# Side-chain swaps in an antibody Fv against an MmgE/PrpD family protein

The target was an MmgE/PrpD family protein from Mastigocoleus sp. MO_188.B34, possibly a single domain of it: MNNEFTEWSQSLAEQAQKEVQQEIAMHKLNGQPIFYEEDNMLIMENPDGKRFEYRLEDGKVQIIRELDK

The starting Fv had these heavy and light chains: VH: EVQLVESGGGLVQPGKSLKLSCEASGFIFGIFGMHWVRQAPGRGLESVAYINYDGSSTKYADAVKGRFTVSRDNAKNLLFLQMNILKSEDTAMYYCARITTQSSYWGQGTMVTVSS VL: DIQMTQSPSSLPASLGDRVTINCQASQDIGDRLNWYQQKPGKAPKLLIYYADKLDDGVPSRFSGSGSGRDSSFTISSLESEDIGSYYCQQVDKSLVTFGPGTKLEIK

This is the structural model for those sequences.
């Protein structure tokens, strides 16, 4: 039961991750950044792979700092 | 507006299991990591678990490793905490939270009481 | 795991007092430190993020300072609505950790 549930949940997560990877590729082809949170930090990633910590202020992206990787 | 609503708390006997749920709304759930934080009556705040935005990475406090499992269903905006082999020291208010370096949103909590 | 300590654990104070709470991390966490206020029966409320930035709507009598391992939190002039518990929290690592708390009470 737990192994079957875990495998089913992992299959759903893998499908969702494939869809996210395709969306990332489309954003890079369109020259658009992507936005996500990693380890409590809000991240904007440009098509060139540079990553920045950001904050939303009144619906606008404000860059706080560039991240090393 | 960001809203987090926990459910699934209650009175359980030691050694038994309980599954908590948290329903999220008002933000894009699938791009944020999520946290479970607990507070025993009269005690301080204690982090329980973290799960990253796509569920591929989890972290647990030492006190719950091997007994608790955090998971999420991004299609349904749900966060879960499966609690197995419950002990009296697990008695606490359990909060669902979205915590970042810049913001913090918490539910009102769901109470778990582990008592014989 | 990053351990957080906090002093004092209990702080009796009078209205109008300047109140300071100290927080120390077991390792360098940079500026990735939050301060929370918690009222009995309520979820914690974020007051300060990035060690010294006030969250929206937080009164200016609250302030924070510090970086690395040592941080502090100050209420410049205590008001009756400030009674409650205060926690520091590191957010440098994915599993966040909290200080043990400071209970602020009116004498």
């Amino acid at each position: 039961m737990n192994n079957e549930f875990t495998e089913w949940s992992q299959s759903l997560a893998e499908q969702a991750q494939k869809e996210v990877q395709q969306e990332i590729a489309m954003h890079k082809l369109n020259g658009q950044p992507i936005f996500y949170e990693e380890d409590n930090m809000l991240i904007m990633e440009n098509p060139d792979g540079k990553r920045f910590e950001y904050r939303l202020e009144d619906g606008k992206v404000q860059i706080i700092r560039e991240l090393d990787k | 507006e960001v809203q987090l609503v926990e459910s699934g708390g209650g009175l359980v006997q030691p050694g038994k299991s309980l599954k908590l749920s948290c329903e999220a709304s008002g933000f894009i759930f699938g791009i944020f990591g999520m946290h479970w934080v607990r507070q025993a009556p009269g005690r301080g705040l204690e982090s329980v678990a973290y799960i990253n935005y796509d569920g591929s990475s989890t972290k647990y406090a030492d006190a719950v490793k091997g007994r608790f499992t955090v998971s999420r269903d991004n299609a349904k905006n749900l966060l879960f905490l499966q609690m197995n082999i419950l002990k009296s020291e697990d008695t606490a208010m359990y909060y669902c939270a979205r915590i970042t370096t810049q913001s913090s949103y918490w539910g009102q909590g769901t109470m778990v009481t582990v008592s014989s | 795991d990053i351990q957080m300590t906090q002093s004092p654990s209990s702080l009796p104070a009078s209205l109008g007092d300047r109140v300071t709470i100290n927080c120390q991390a077991s390792q360098d966490i940079g500026d990735r430190l939050n301060w929370y206020q918690q009222k009995p029966g309520k979820a914690p409320k974020l007051l300060i993020y990035y060690a010294d930035k006030l969250d929206d709507g937080v009164p200016s009598r609250f302030s924070g300072s510090g970086s690395g391992r040592d941080s502090s939190f100050t209420i410049s002039s205590l008001e009756s609505e400030d009674i409650g518990s205060y926690y520091c929290q590191q957010v440098d690592k994915s599993l966040v950790t909290f200080g043990p708390g400071t209970k602020l009470e009116i004498k």

The site centred on the target's Asp39–Asn40 loop and neighbouring strands, including Tyr36, Glu37, Glu53 and Arg55. The heavy chain met Tyr36 and Glu37, while both chains contacted the loop, Glu53 and Arg55. Numbering runs sequentially along each chain, and residues not labelled heavy or light are the target's.

All structures and binding effects here were computed, and none was measured in a laboratory. Each variant was compared with the parent, the best design so far, and replaced it only if predicted affinity rose.

## Heavy p.Phe32Lys / light p.Val96Tyr

With these swaps in CDR-H1 and CDR-L3, predicted affinity fell. Heavy Phe32 had packed against Glu37 and Leu42, and light Val96 had grazed Asn40. The variant could not be placed reliably on the target, leaving the responsible swap unclear.

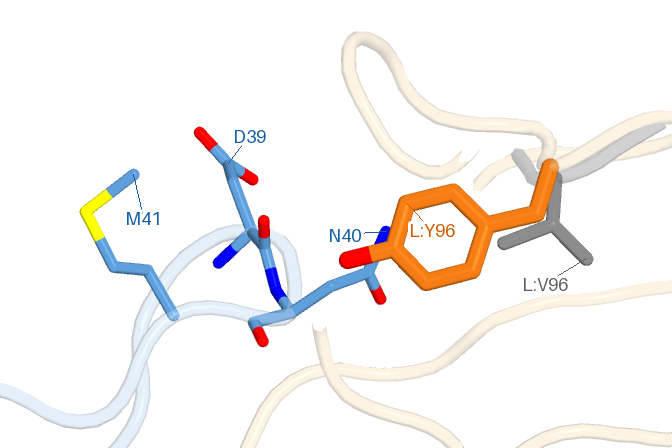
Light p.Val96Tyr overlaid on the parent's pose near Asp39, Asn40 and Met41, with the old side chain gray, the new one orange and target residues blue. Each close-up shows one of several predicted models, with close polar atoms joined by dashes; the text follows the consensus of the predictions, so the two can differ.

## Heavy p.Thr101Phe

This CDR-H3 swap raised predicted affinity and became the parent. Heavy Thr101 had hydrogen-bonded to Glu53. Phenylalanine instead packed against Asn40, Met41 and Glu53, keeping the backbone-to-backbone bond with Asn40. Covering more surface apparently outweighed losing both the Glu53 bond and heavy Gln102's bond to the Tyr54 backbone.

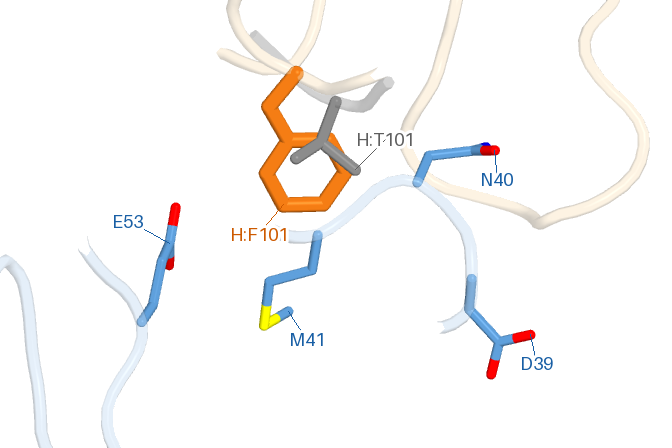
Heavy p.Thr101Phe beside Asn40, Met41 and Glu53.

## Heavy p.Phe32Ile / light p.Ser94Arg

Predicted affinity fell with this CDR-H1 and CDR-L3 pair. Heavy Ile32 hardly reached Glu37, where the ring had packed. Light Arg94 still lay against Asp39 but gained no salt bridge and lost the backbone hydrogen bond to Asn40. Either loss could have mattered.

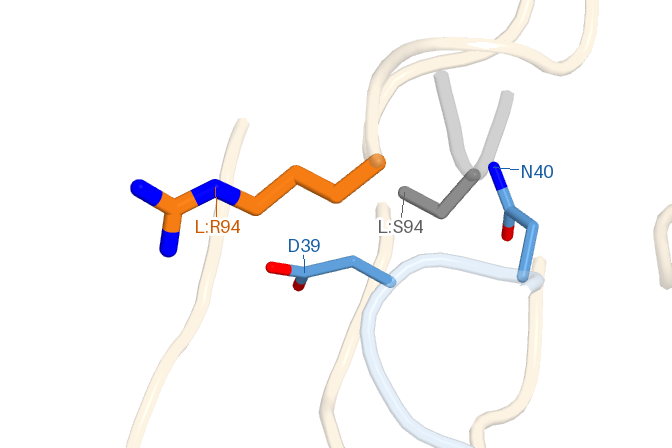
Light p.Ser94Arg beside Asp39 and Asn40.

## Heavy p.Ile31Lys / light p.Arg32Lys

Two lysines, in CDR-H1 and CDR-L1, raised predicted affinity and were carried forward. Heavy Lys31 kept isoleucine's contacts with Tyr36 and Glu37, adding packing against Ile24 and a hydrogen bond to the Phe35 backbone. Light Lys32 formed a salt bridge with Glu53, whereas arginine had lacked a steady partner. Light Lys53 also came to rest against Arg55. The gain could not be assigned to one swap.

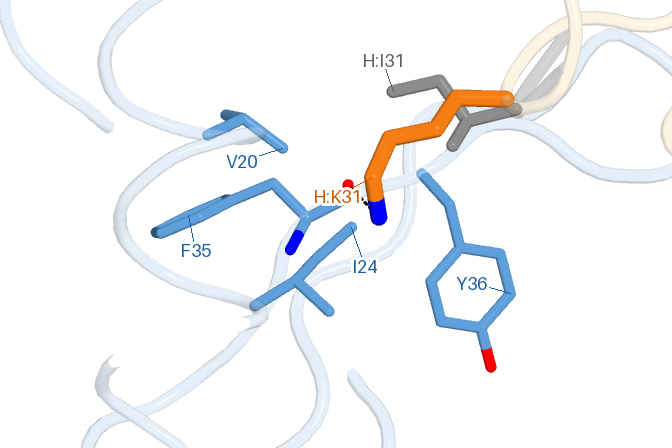
Heavy p.Ile31Lys near Ile24, Phe35 and Tyr36, with the old binder overlaid on the new pose.

## Heavy p.Gly33Asp / light p.Tyr50Ile

These CDR-H1 and CDR-L2 swaps sent predicted affinity sharply down, and no dependable pose emerged. Heavy Gly33 had bonded to Glu37 through its backbone, and light Tyr50 had bonded to Glu53 and packed against Arg55. Aspartate may have crowded or repelled the acidic stretch, and isoleucine has no hydroxyl to offer Glu53.

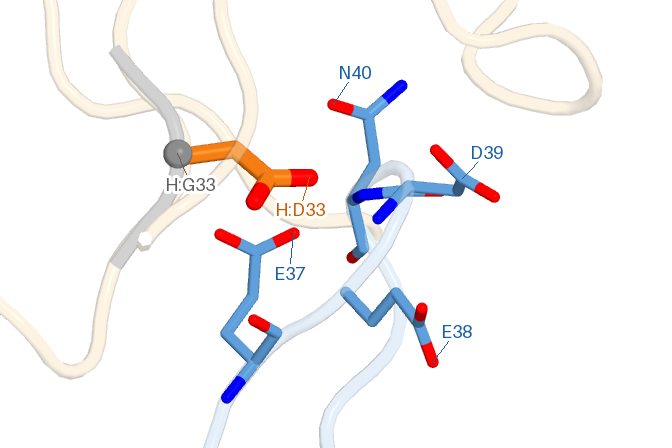
Heavy p.Gly33Asp overlaid on the parent's pose near Glu37, Glu38 and Asp39.

## Heavy p.Lys31Ile / p.Phe101Asn

Restoring isoleucine in CDR-H1 while placing asparagine in CDR-H3 caused a large fall in predicted affinity. The pose shifted, and heavy Ile31 only brushed Glu37 and Tyr54. Heavy Asn101 kept the Asn40 backbone bond but packed against Met41 alone, while heavy Gln102 lost Leu56. Both loops seemed to have loosened.

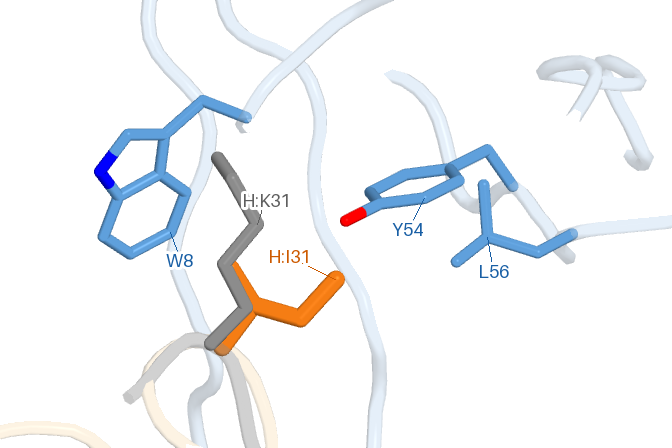
Heavy p.Lys31Ile with Trp8, Tyr54 and Leu56, the old binder overlaid on the new pose.

## Heavy p.Phe29Tyr / p.Tyr53Arg

Predicted affinity rose with these CDR-H1 and CDR-H2 swaps, and both entered the parent. Heavy Tyr53 had only skimmed Glu37 and Glu38. Arginine, long and positively charged, packed against Tyr36, bonded to the Glu37 backbone and formed a salt bridge with Glu38. Heavy Lys31 also gained a salt bridge with Glu23. Heavy position 29 had no steady contact before or after, making arginine the likelier contributor, though it was not tested alone.

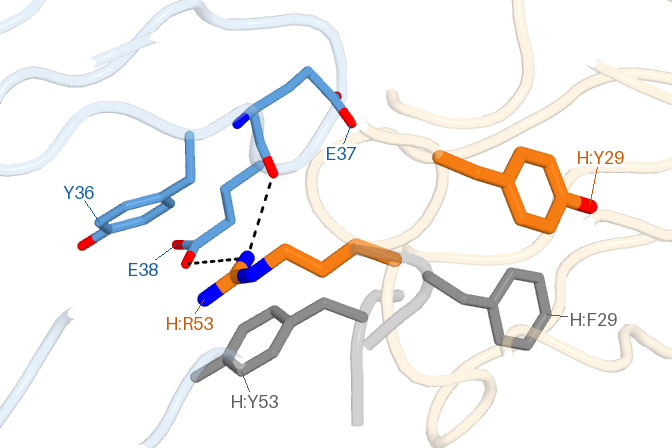
Heavy p.Phe29Tyr / p.Tyr53Arg, with Tyr36, Glu37 and Glu38.

## Light p.Tyr50Phe

Removing one hydroxyl from CDR-L2 lowered predicted affinity steeply. The ring still packed against Arg55, but the hydrogen bond to Glu53 vanished and the pose moved. Light Asp31 gained a salt bridge with Arg55, while light Lys32 came close to that same positive charge. The hydroxyl probably helped hold the light chain in register.

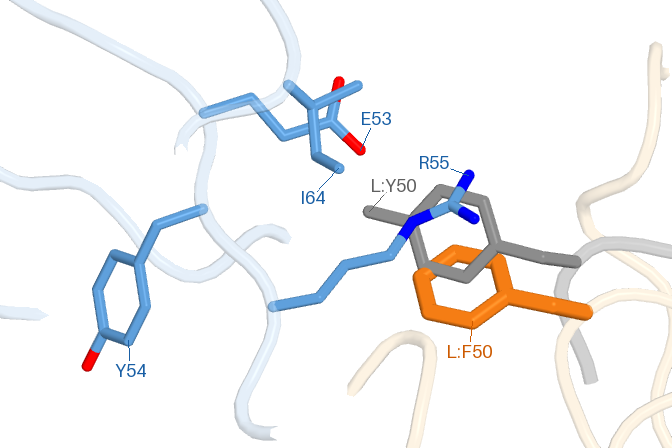
Light p.Tyr50Phe beside Glu53, Arg55 and Ile64.

## Heavy p.Lys31Arg

Exchanging one positive residue for another in CDR-H1 left predicted affinity about level, so lysine stayed. Arginine kept the Phe35, Tyr36 and Glu37 contacts but lost the Glu23 salt bridge. That bridge may have been worth little, or a new bond from heavy Tyr50 to Glu37 may have compensated.

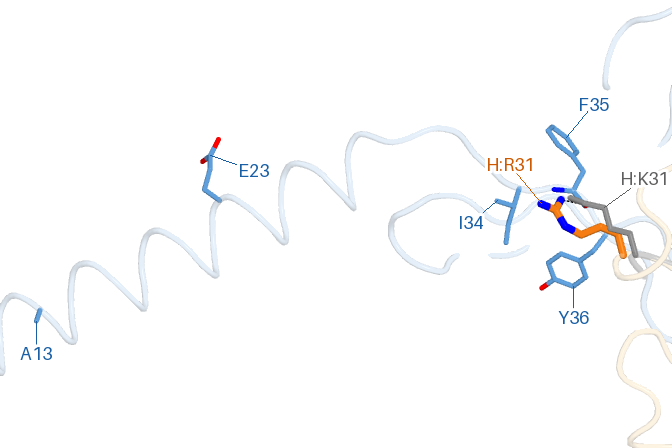
Heavy p.Lys31Arg near Glu23, Phe35 and Tyr36.

## Heavy p.Tyr50Ser / p.Phe101Ser

Serines in CDR-H2 and CDR-H3 brought predicted affinity down. Heavy Ser50 lost tyrosine's bond to the Asp39 backbone, presumably being too short. Heavy Ser101 added a bond to the Asn40 backbone but gave up the ring's packing. The pose shifted, and light Ser94 lost Asp39 and Asn40.

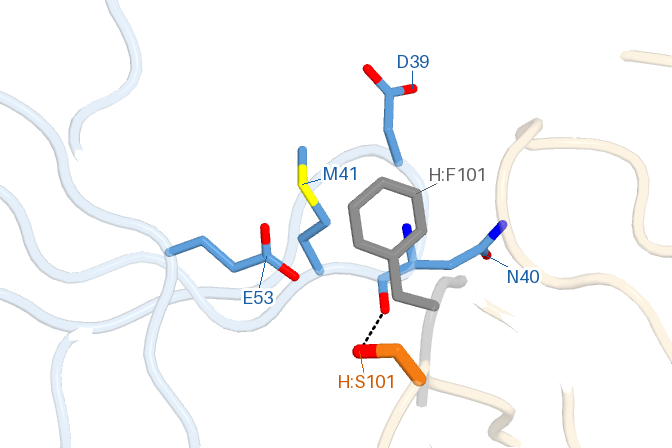
Heavy p.Phe101Ser beside Asn40, Met41 and Glu53.

## Heavy p.Lys31Arg / light p.Val96Tyr

Combining these CDR-H1 and CDR-L3 swaps produced a steep fall in predicted affinity, with no trustworthy pose. Since heavy Arg31 alone had been tolerated, light Tyr96 was the likely cause. Valine had only just reached Asn40, and a bulky ring there may have crowded the target's loop.

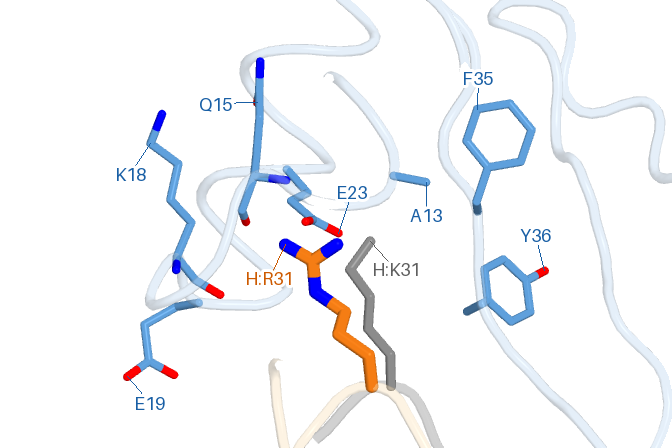
Heavy p.Lys31Arg overlaid on the parent's pose near Glu23, Phe35 and Tyr36.

## Heavy p.Ile99Asn / light p.Tyr49Phe

Predicted affinity fell a long way after these CDR-H3 and framework swaps. Heavy position 99 grazed Asn40 before and after. Light Phe49 lost tyrosine's faint contact with Arg55 and Leu56, and heavy Gln102 stopped packing against Leu56. These small changes did not readily explain so large a fall.

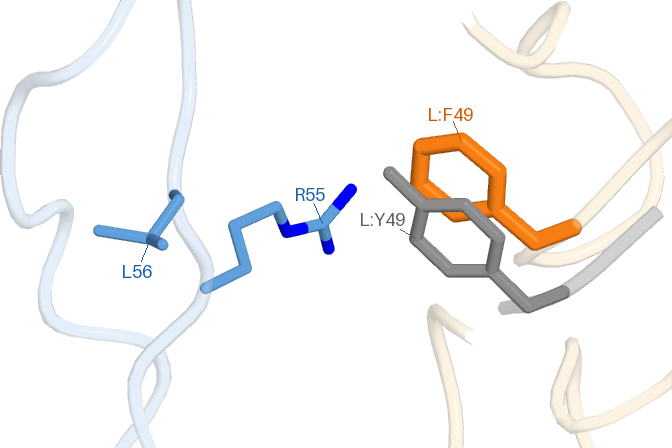
Light p.Tyr49Phe near Arg55 and Leu56.

## Heavy p.Phe101Trp / light p.Lys53Gln

This CDR-H3 and CDR-L2 pair cut predicted affinity sharply. Tryptophan kept phenylalanine's contacts, and light Gln53 removed a positive charge near Arg55. However, the pose shifted and light Lys32 lost its Glu53 salt bridge. The larger ring may have displaced its neighbours, but neither swap was isolated.

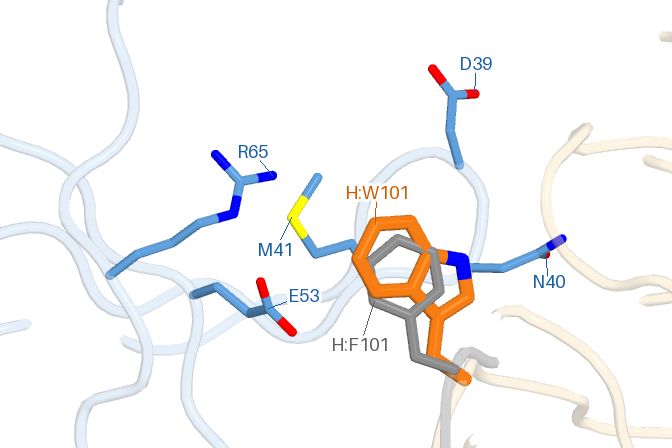
Heavy p.Phe101Trp beside Asn40, Met41 and Glu53.

## Heavy p.Arg53Ala / light p.Tyr49Arg

With these CDR-H2 and framework swaps came a large fall in predicted affinity. Heavy Ala53 kept none of arginine's contacts with Tyr36, Glu37 and Glu38. Light Arg49 only brushed Leu56, and neighbouring light Tyr50 lost its Glu53 bond. Both chains thus gave up plausible anchors.

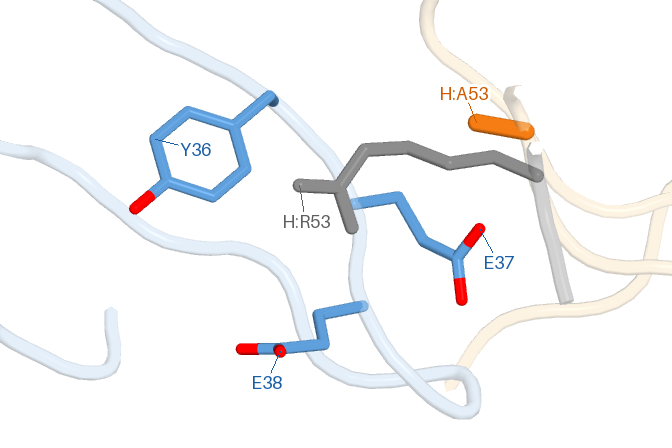
Heavy p.Arg53Ala near Tyr36, Glu37 and Glu38.

## Light p.Val96Thr

Predicted affinity held roughly steady with this CDR-L3 swap, and valine was retained. Threonine has nearly the same shape and made the same faint contact with Asn40. Set beside the tyrosine variants, this suggested that size mattered more than polarity here.

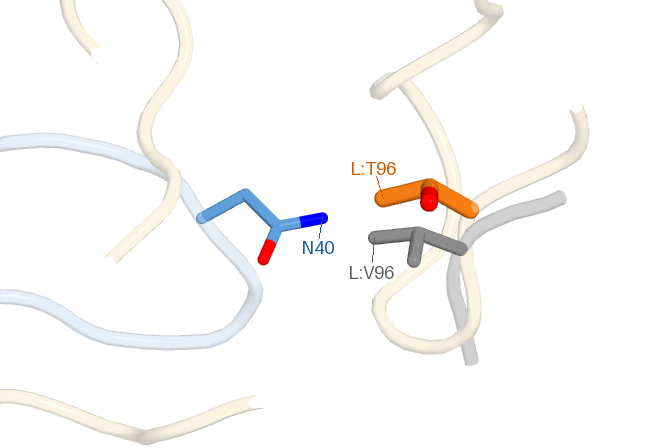
Light p.Val96Thr near Asn40.

## Heavy p.Phe101Ser

On its own, this CDR-H3 swap lowered predicted affinity. Serine kept the backbone pairing with Asn40 and added a hydrogen bond there, but the packing against Asn40, Met41 and Glu53 disappeared. Light Lys32 also ended up near the like-charged Arg65. An extra polar bond apparently could not replace the ring.

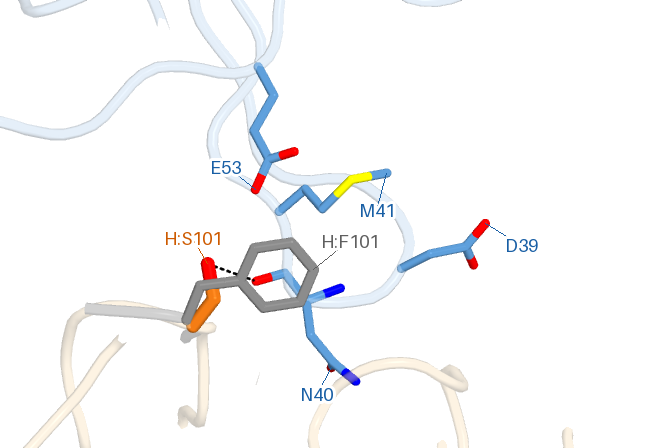
Heavy p.Phe101Ser with Asp39, Asn40, Met41 and Glu53.

## Heavy p.Lys31Phe

An aromatic ring in CDR-H1 left predicted affinity essentially unchanged, and the parent stood. Phenylalanine lost the Glu23 salt bridge and Phe35 bond but packed against Val20, Glu23 and Tyr36, keeping the Glu37 backbone pairing. Heavy Tyr50 gained a bond to Glu37. Positive charge therefore seemed optional at heavy position 31.

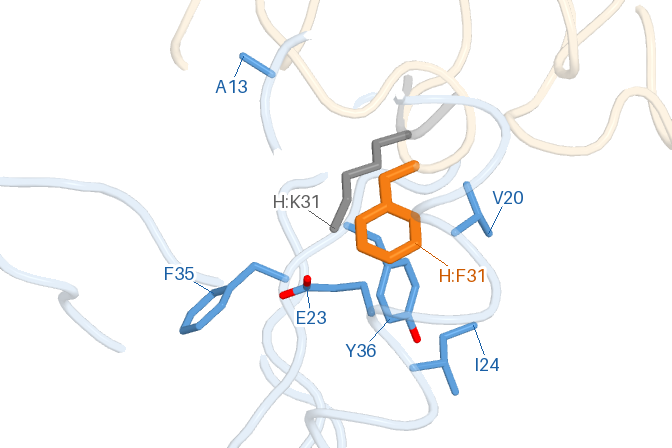
Heavy p.Lys31Phe near Val20, Glu23 and Tyr36.

## Heavy p.Tyr50Gln / light p.Tyr50Ser

Replacing these tyrosines in CDR-H2 and CDR-L2 drove predicted affinity far down. Heavy Gln50 bonded to Asn40 instead of the Asp39 backbone. Light Ser50 bonded to Arg55 but lost the ring's packing and the Glu53 bond. Heavy His35 and light Lys93 let go of Asn40, and light Ser94 of Asp39, so the new bonds apparently came at the expense of the network around the loop.

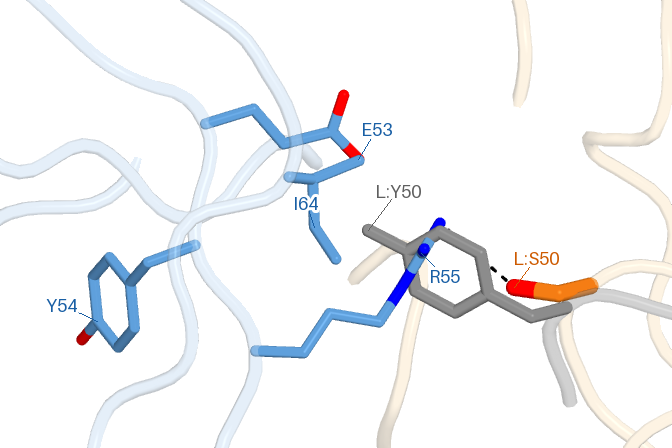
Light p.Tyr50Ser beside Glu53, Arg55 and Ile64.

## What this target wants from a binder

The best design carried heavy p.Phe29Tyr / p.Ile31Lys / p.Tyr53Arg / p.Thr101Phe and light p.Arg32Lys. Its predicted affinity was far above the start's, and its interface was modelled with moderate confidence.

Its sequences were: VH: EVQLVESGGGLVQPGKSLKLSCEASGFIYGKFGMHWVRQAPGRGLESVAYINRDGSSTKYADAVKGRFTVSRDNAKNLLFLQMNILKSEDTAMYYCARITFQSSYWGQGTMVTVSS VL: DIQMTQSPSSLPASLGDRVTINCQASQDIGDKLNWYQQKPGKAPKLLIYYADKLDDGVPSRFSGSGSGRDSSFTISSLESEDIGSYYCQQVDKSLVTFGPGTKLEIK

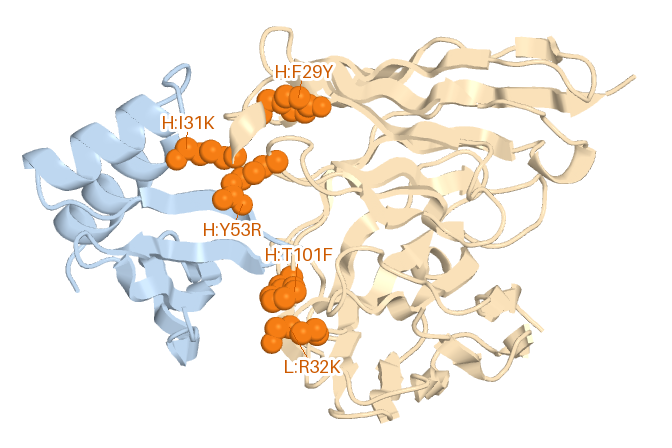
The whole final complex, with the target pale blue, the binder pale orange and side chains that differ from the start as orange spheres.

The predictions favored enclosing the Asp39–Asn40 loop with hydrogen bonds from heavy His35 and Tyr50 and the backbones of heavy position 101 and light positions 91, 93 and 94. Single swaps gave the clearest preferences: phenylalanine at heavy 101, covering Asn40, Met41 and Glu53, and tyrosine at light 50, with its hydroxyl reaching Glu53.

Paired swaps supported positive side chains facing the glutamates, with heavy Arg53 at Glu38 and light Lys32 at Glu53. Heavy position 31 accepted lysine, arginine or phenylalanine, each packing against Tyr36 with its backbone paired to Glu37.

The predictions argued against small polar residues at heavy 101, losing the hydroxyl of light Tyr50, and a bulky ring at light 96. On weaker evidence, from paired swaps alone, they also favored leaving heavy Phe32, Gly33, Tyr50 and Ile99 and light Tyr49 and Ser94 in place, and avoiding tryptophan at heavy 101.